Engineer: The target is a bacterial HTH cro/C1-type domain-containing protein: MIMFKNGMRPVHPGEILREDYLVPLELSANALARRLHVPAPRINDIVRERRGISADTAMRLARYFGGDARSWLDLQAAYDLRVAEIENLRRIEREITPAAA

The starting binder is a nanobody: QVQLQESGGGLVQPGGSLRLSCAASGFTISKYPMYWVRQAPEKGLEWVSTILARRGLTYYKDSVKGRFTVSRDNAKNTLYLQMNSLKPEDAAQYYCAKPGVPSDSGTYFEELLRYRGQGTQVTVSS

Predicted complex (target, then binder):
């Protein structure tokens, strides 16, 4: 398990949804799925950090919680990039020479 | 009981700055997503910014992005909105808001804006 100081660990959008919305609002994943009109497994898998935020889910979340869909997609992109950096960055740097170096 | 009190509004020229404050009591602001919304005359409430519970991620309406900054001081239980590069279209009564507990029949925005203060007026004129 990789430990990161002061929030440098990858933060899945499902953690944000669970901890920063559902918990303080006392809203279950199943109840949210009903309000978003999506199958319960979609929201449950996101909350369990097994599924990412699609554009459709982002639009529904923004409609329900306020804000905009892009913010949810930005969280997903940041997570994906951070995971890829941890797993692949050293290999990519070794394999690819910058064109303008 | 939940109470919110906004302050810091006033008259500024275009390009000017104001810092709004929202003093909260009856709850801990860091445990809830908190909202800034605004209302211009004869218009409905418009979402401006959100700061999330716990780690405090922030989100902004596109038209204020880069000009407004929401923040909080958990020790003072106070929410802030720093407004820079103010424009005439920013003139409005500004409110902070705390969400209530959702009900099965509630509407999305009413649940998120259940508790608001009296508001503070921001006027932008040359």
């Amino acid at each position: 398990m990789i430990m990161f100081k002061n929030g440098m660990r990858p933060v899945h959008p499902g953690e944000i949804l669970r901890e920063d919305y559902l918990v303080p609002l006392e809203l279950s994943a199943n109840a949210l799925a009903r309000r978003l009109h999506v199958p319960a497994p979609r929201i449950n898998d996101i909350v369990r950090e097994r599924r990412g935020i699609s554009a459709d889910t982002a639009m529904r979340l923004a409609r329900y919680f306020g804000g905009d869909a892009r913010s949810w997609l930005d969280l997903q992109a940041a997570y994906d990039l951070r995971v890829a950096e941890i797993e692949n960055l050293r290999r990519i740097e070794r394999e690819i020479t910058p064109a303008a170096a | 009981q939940v109470q919110l009190q906004e302050s810091g509004g006033g008259l500024v020229q275009p390009g000017g700055s104001l810092r709004l404050s929202c003093a909260a009591s009856g709850f801990t602001i860091s445990k809830y997503p908190m909202y800034w919304v605004r209302q211009a005359p004869e218009k409905g409430l418009e979402w401006v910014s959100t700061i999330l519970a716990r780690r405090g991620l922030t989100y902004y309406k596109d038209s204020v992005k880069g000009r407004f900054t929401v923040s909080r001081d958990n020790a003072k239980n106070t929410l802030y909105l720093q407004m820079n590069s103010l424009k005439p279209e920013d003139a409005a009564q500004y409110y902070c808001a705390k969400p209530g507990v959702p009900s099965d029949s509630g509407t999305y925005f009413e649940e998120l804006l259940r508790y608001r203060g009296q508001g503070t007026q921001v006027t932008v004129s040359s």

How does it sit on the target?

Analyst: With each chain numbered sequentially, not by an antibody scheme, CDR2 lies against the target helix carrying E15, I16, E19, D20 and Y21. CDR3 reaches target L25, R35, Y64 and F65, while binder Y35 and W47 meet target F65 and G67, respectively. All structures and binding effects here are computed, with no experimental test behind them.

Engineer: What does Y35->F do in CDR1?

Analyst: The modelled interaction gets weaker. Tyrosine hydrogen bonds to the backbone of target F65, whereas phenylalanine, lacking the hydroxyl, only grazes that residue. That bond probably matters, since new salt bridges from binder R54 do not make up the loss.

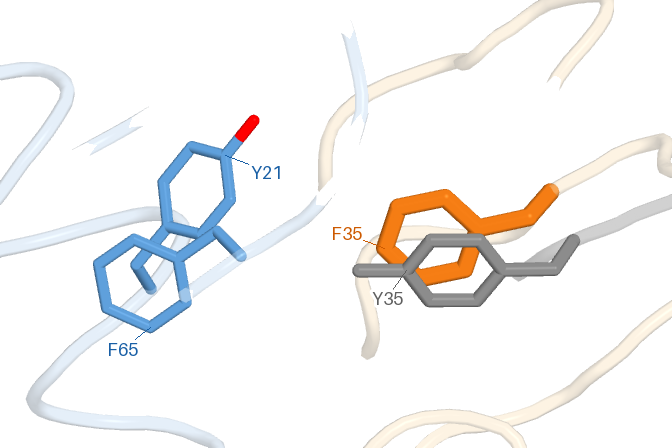
Y35->F near target Y21 and F65, with the old side chain gray, the new one orange and target residues blue. The close-ups each come from a single predicted structure, whose polar contacts are dashed; the discussion ignores those that don't recur across predictions.

Engineer: And D104->Y in CDR3?

Analyst: Computed binding goes down. Aspartate only brushes target R35, and the tyrosine cannot be placed reliably, so the contacts leave this unexplained.

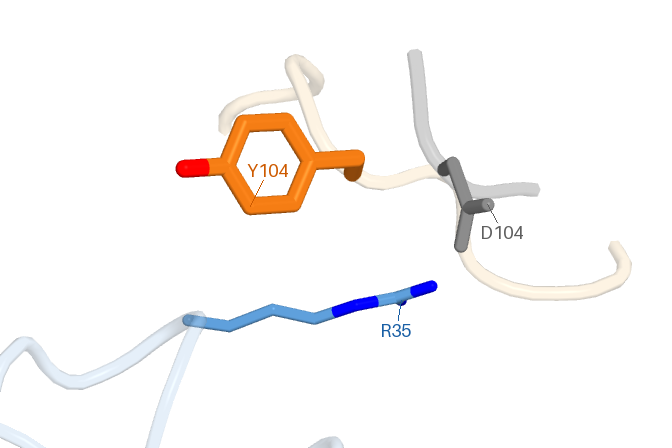
D104->Y beside target R35.

Engineer: How does R55->Y in CDR2 fare?

Analyst: The modelled interface improves greatly, and this variant becomes the parent sequence. Arginine forms salt bridges with target E15 and D20 but sits near the positive target R9. Tyrosine rests against target V11, E15 and I16 and hydrogen bonds to E15. Binder R54 now bridges to target E15, and binder V101 meets target E26. The likely benefit is broader packing with less repulsion, while a neighbor takes over the charge pairing.

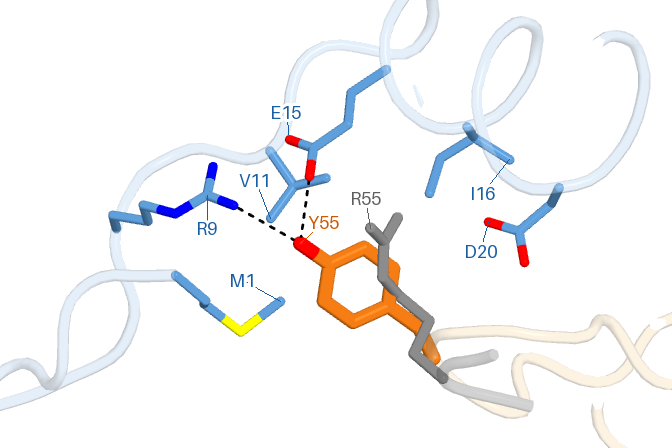
R55->Y among target R9, V11, E15, I16 and D20.

Engineer: What about V101->G in CDR3?

Analyst: That is predicted to be harmful. Glycine gives up valine's contact with target E26, and binder P102 comes off target L25. Removing the side chain may loosen this stretch of loop.

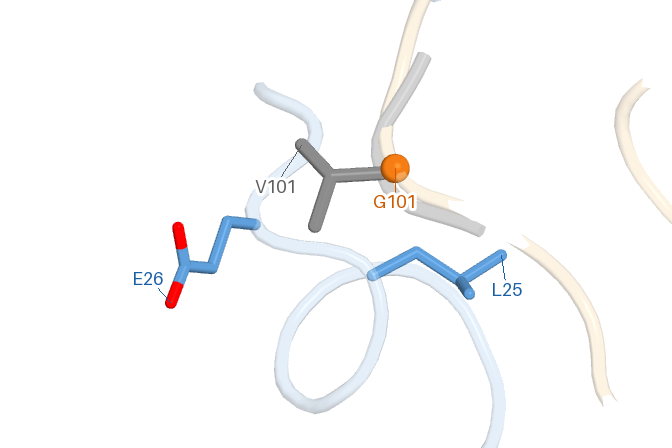
V101->G near target L25 and E26.

Engineer: And P99->K in the same loop?

Analyst: Computed binding drops sharply. Lysine keeps proline's contact with target L25, adds F65, and hydrogen bonds to the target backbone at Y64 and F65. However, contacts with target P24 and E26 disappear, as does the salt bridge from binder E111 to target R35. A charge between hydrophobic side chains plausibly costs more than the new bonds return.

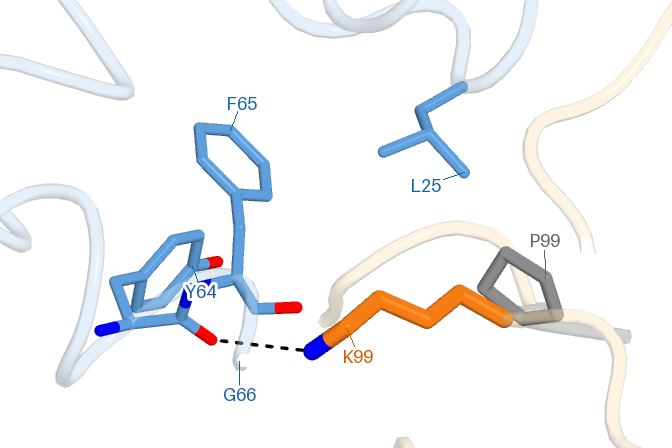
P99->K with target L25, Y64 and F65.

Engineer: What happens with Y108->S, further along CDR3?

Analyst: Predicted binding is about level, so the parent sequence stays. Tyrosine lies against target R63, Y64 and G66, while serine finds no lasting partner. Binder F109 settles onto target F65 and G66, which may compensate.

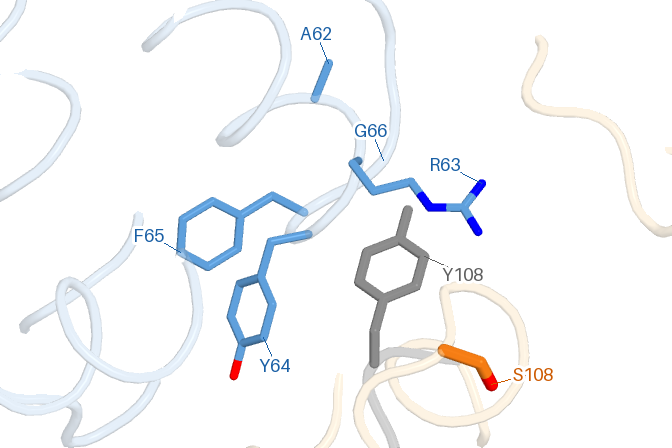
Y108->S beside target residues A62 through G66.

Engineer: How about L112->R, also in CDR3?

Analyst: The modelled interface deteriorates badly. Like leucine, arginine touches target F65, and it adds a hydrogen bond to that residue's backbone. But binder Y35 loses its own bond there, and binder Y32 leaves target P24. Arginine seems to displace an existing partner while bringing charge to a hydrophobic spot.

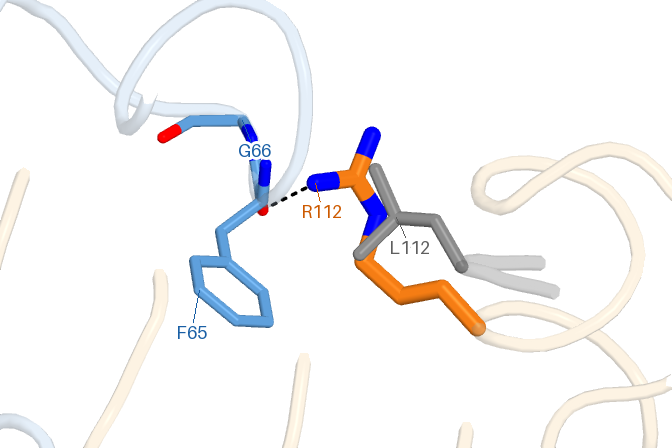
L112->R next to target F65 and G66.

Engineer: What does P102->G do to CDR3?

Analyst: It is predicted to be harmless, though it is not carried forward. Proline's packing against target L25 and L27 gives way to a hydrogen bond between the glycine and L25 backbones. Binder S103 loses its bond to target R35 and binder G106 gains one, so the loop appears to trade comparable contacts.

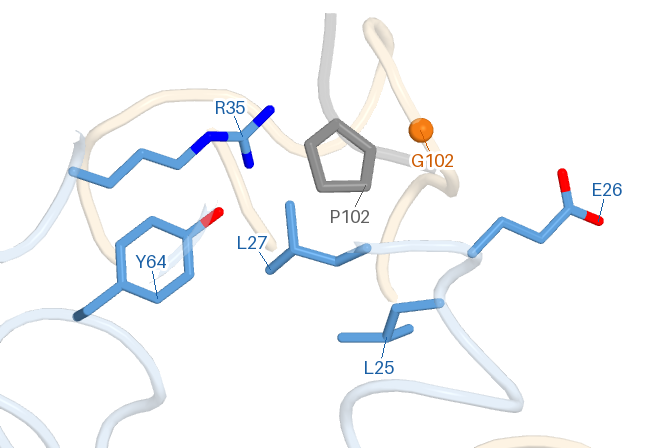
P102->G near target L25, L27 and R35.

Engineer: And Y108->N?

Analyst: Computed binding hardly moves. Asparagine holds none of the ring's contacts with target R63, Y64 and G66. As with serine, binder F109 takes up target F65 and G66, possibly covering the loss.

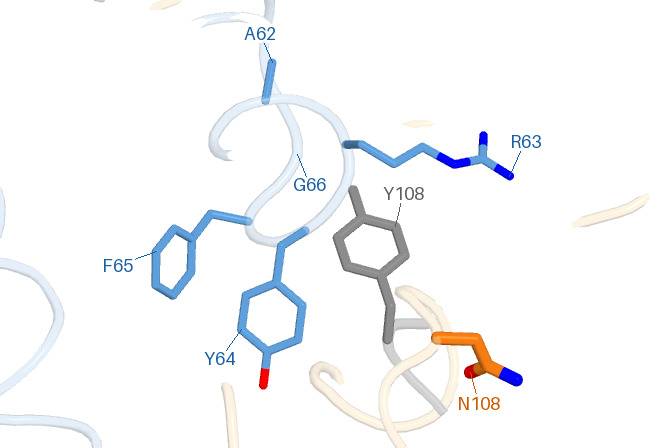
Y108->N alongside target residues A62 through G66.

Engineer: Back in CDR2, what about R54->N?

Analyst: This variant is far less likely to bind, by the model. Arginine forms salt bridges with target E15 and E19, despite the nearby target R9. Asparagine offers hydrogen bonds to target D20 and the E19 backbone instead. In this parent sequence, neutral bonds seem a poor substitute for that charge pairing.

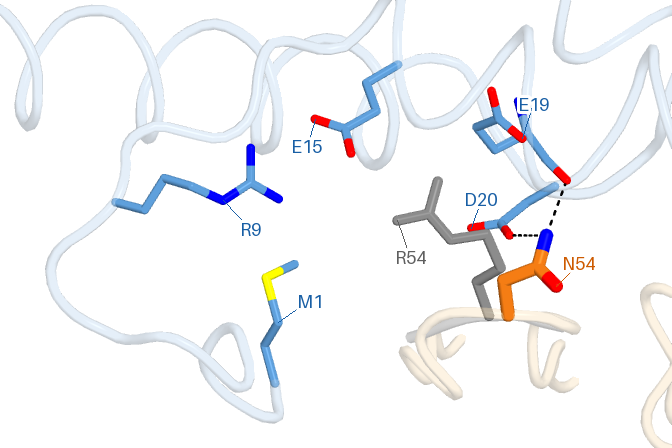
R54->N among target R9, E15, E19 and D20.

Engineer: How does Y59->R in that loop come out?

Analyst: The modelled interaction gets much weaker. Tyrosine leans on target S71, while the arginine's position is uncertain. Lost aromatic packing may contribute, but the contacts cannot settle the cause.

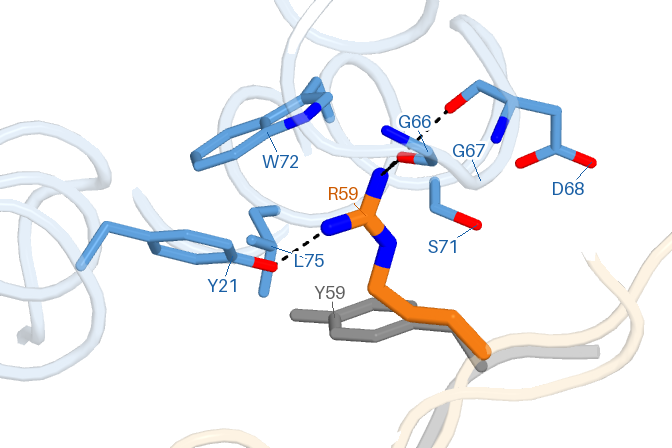
Y59->R near target D68, S71 and L75.

Engineer: What about Y108->D in CDR3?

Analyst: The model rates it about as likely to bind as the parent sequence. Tyrosine's contacts vanish again, along with the salt bridge from binder E111 to target R35, and binder F109 again meets target F65 and G66. The ring looks dispensable even when an acid replaces it.

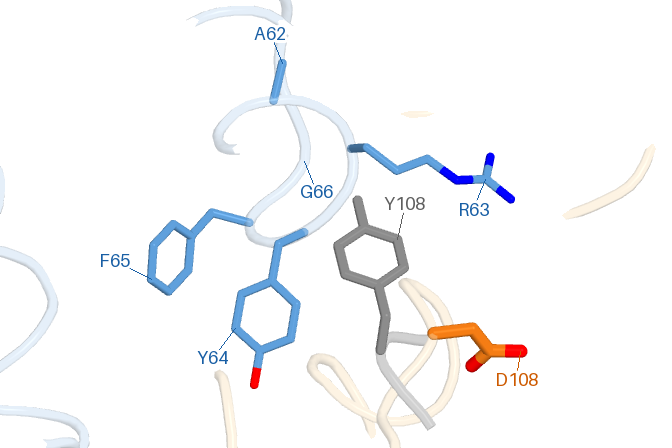
Y108->D with target residues A62 through G66.

Engineer: And L112->V?

Analyst: Computed binding falls steeply. The shorter valine loses leucine's hold on target F65, and binder Y35 loses its hydrogen bond there. Both arginine and valine disturb that bond, suggesting that leucine's shape supports the arrangement around it.

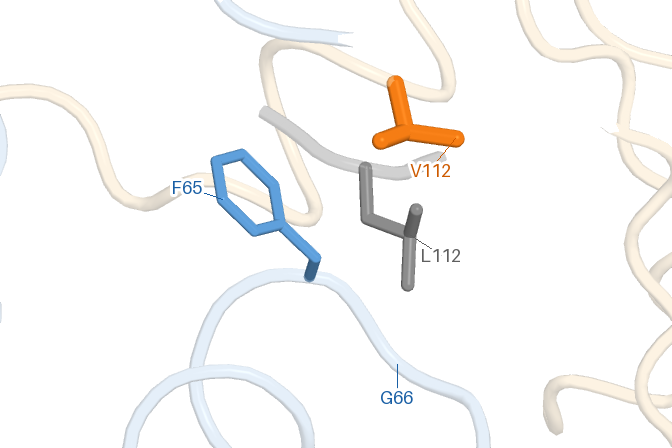
L112->V beside target F65 and G66.

Engineer: What does P99->Q do?

Analyst: It is predicted to be neutral, and proline stays. Glutamine keeps target L25, adds target Y21 and F65, and hydrogen bonds to the F65 backbone. Since a longer polar residue fits, lysine's trouble more likely comes from charge than from losing proline.

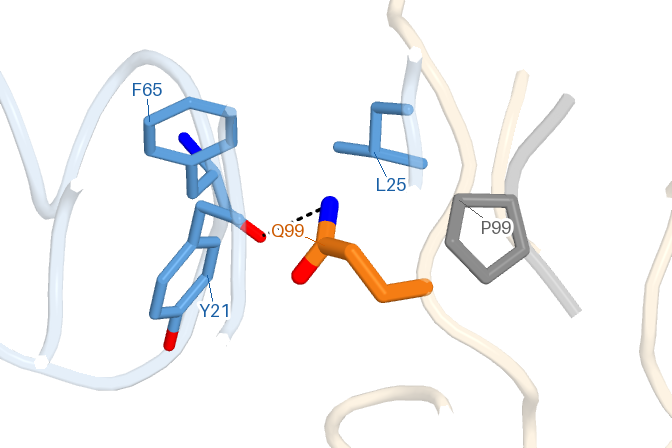
P99->Q among target Y21, L25 and F65.

Engineer: How about L52->M in CDR2?

Analyst: The modelled interface deteriorates markedly. Methionine retains leucine's contacts with target D20 and Y21 and adds I16, while binder V101 leaves target E26. This does not readily explain so large a drop, though a flexible chain may fit less snugly than a branched one.

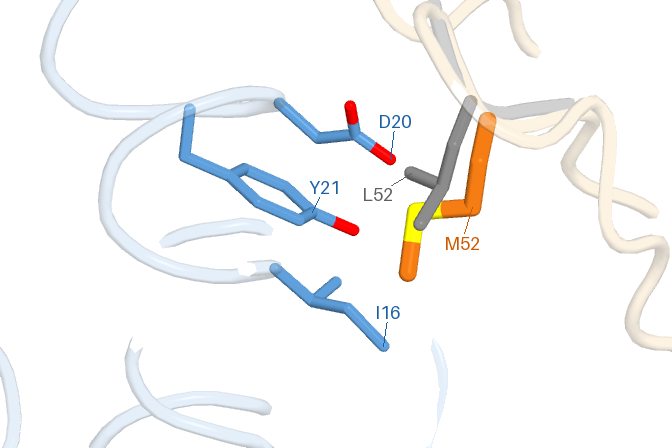
L52->M near target I16, D20 and Y21.

Engineer: And next door, A53->P?

Analyst: Computed binding goes up, and the change joins Y55 in the parent sequence. Alanine's backbone hydrogen bonds to target D20, whereas proline presses against that residue. Proline restricts the backbone, so it may hold CDR2 in a suitable shape, even though some CDR3 contacts with target L27, R63 and Y64 fall away.

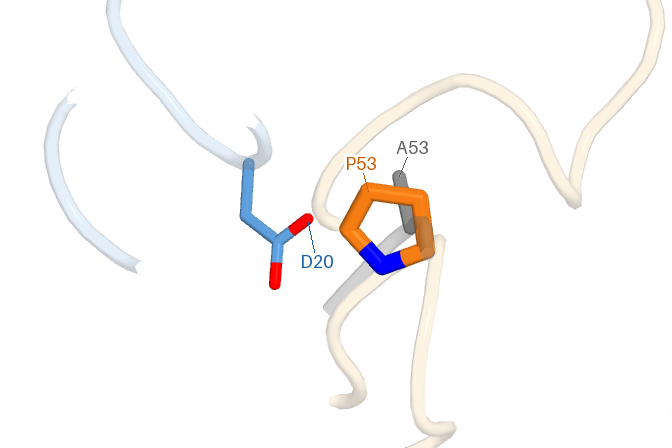
A53->P beside target D20.

Engineer: What happens with S103->D in CDR3?

Analyst: The modelled interaction is essentially unchanged, so serine remains. Both residues bond to target R35 through their backbone, which probably explains why the swap matters little. The added acid forms no salt bridge.

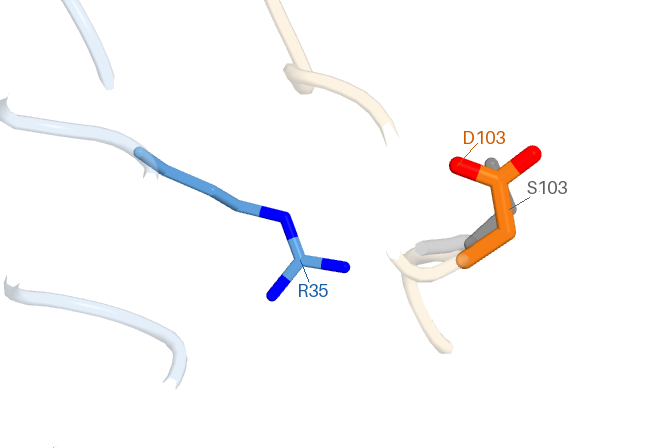
S103->D next to target R35.

Engineer: What about L52->A in CDR2?

Analyst: By the model, it is less likely to bind. Alanine keeps target D20 but loses Y21. Binder R54 shifts its salt bridge from target E15 to E19, and binder Y55 loses a hydrogen bond to target R9. Leucine's bulk may help seat the loop.

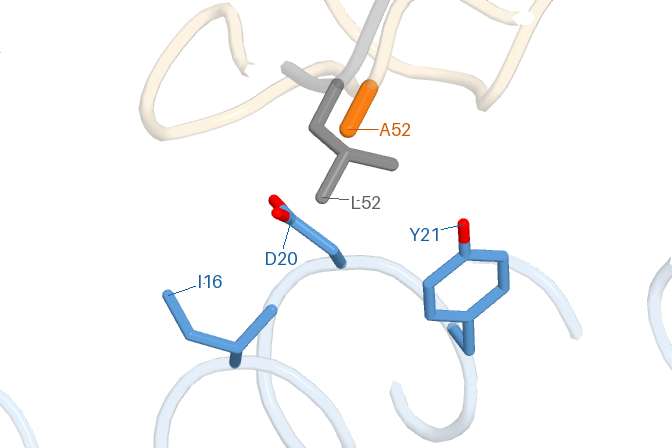
L52->A with target I16, D20 and Y21.

Engineer: And R54->N, with P53 in place?

Analyst: Here it is predicted to be harmless, without displacing the parent sequence. Asparagine again hydrogen bonds to target D20 and the E19 backbone. The arginine it replaces now bridges only to target E15, so there may be less to lose, and binder Y55 gains contacts with target E19 and D20 while giving up R9 and V11. The cost of this change seems to depend on its neighbor.

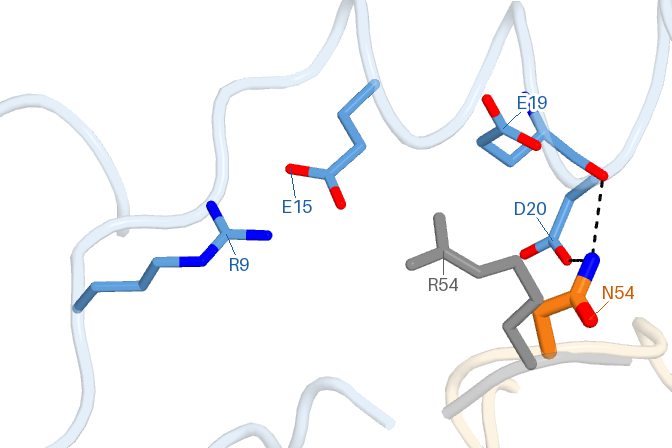
R54->N near target R9, E15, E19 and D20.

Engineer: Which variant ranks highest overall?

Analyst: The one carrying R55->Y and A53->P, which has a confidently modelled interface and far better predicted binding than the start: QVQLQESGGGLVQPGGSLRLSCAASGFTISKYPMYWVRQAPEKGLEWVSTILPRYGLTYYKDSVKGRFTVSRDNAKNTLYLQMNSLKPEDAAQYYCAKPGVPSDSGTYFEELLRYRGQGTQVTVSS

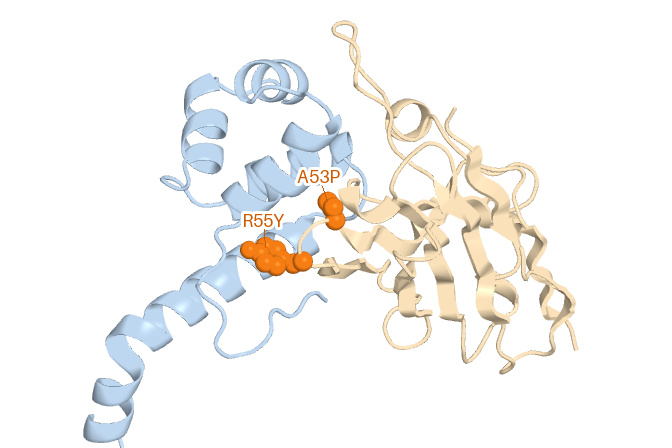
The whole complex, with the target pale blue, the binder pale orange and the side chains from R55->Y and A53->P as orange spheres.

Engineer: So what does this target want from a binder?

Analyst: The predictions favor a closely packed CDR2. That means leucine at 52 against target D20 and Y21, proline at 53 against D20, and tyrosine at 55, whose ring meets target F4, M8, V11 and I16 while the residue hydrogen bonds to R9 and E15. Tyrosine at 59 is preferred over arginine beside target S71. Arginine at 54 suits the target's acidic helix, with asparagine tolerated only in the parent sequence containing P53.

Around target F65, the model favors the hydroxyl of binder Y35 and a leucine at 112. Valine does better than glycine at binder position 101, and aspartate better than tyrosine at 104, while 102, 103 and 108 accept the replacements tried. The predictions argue against positive charge at 55, 59, 99 or 112, and against reshaping either leucine, even when the replacement makes extra contacts.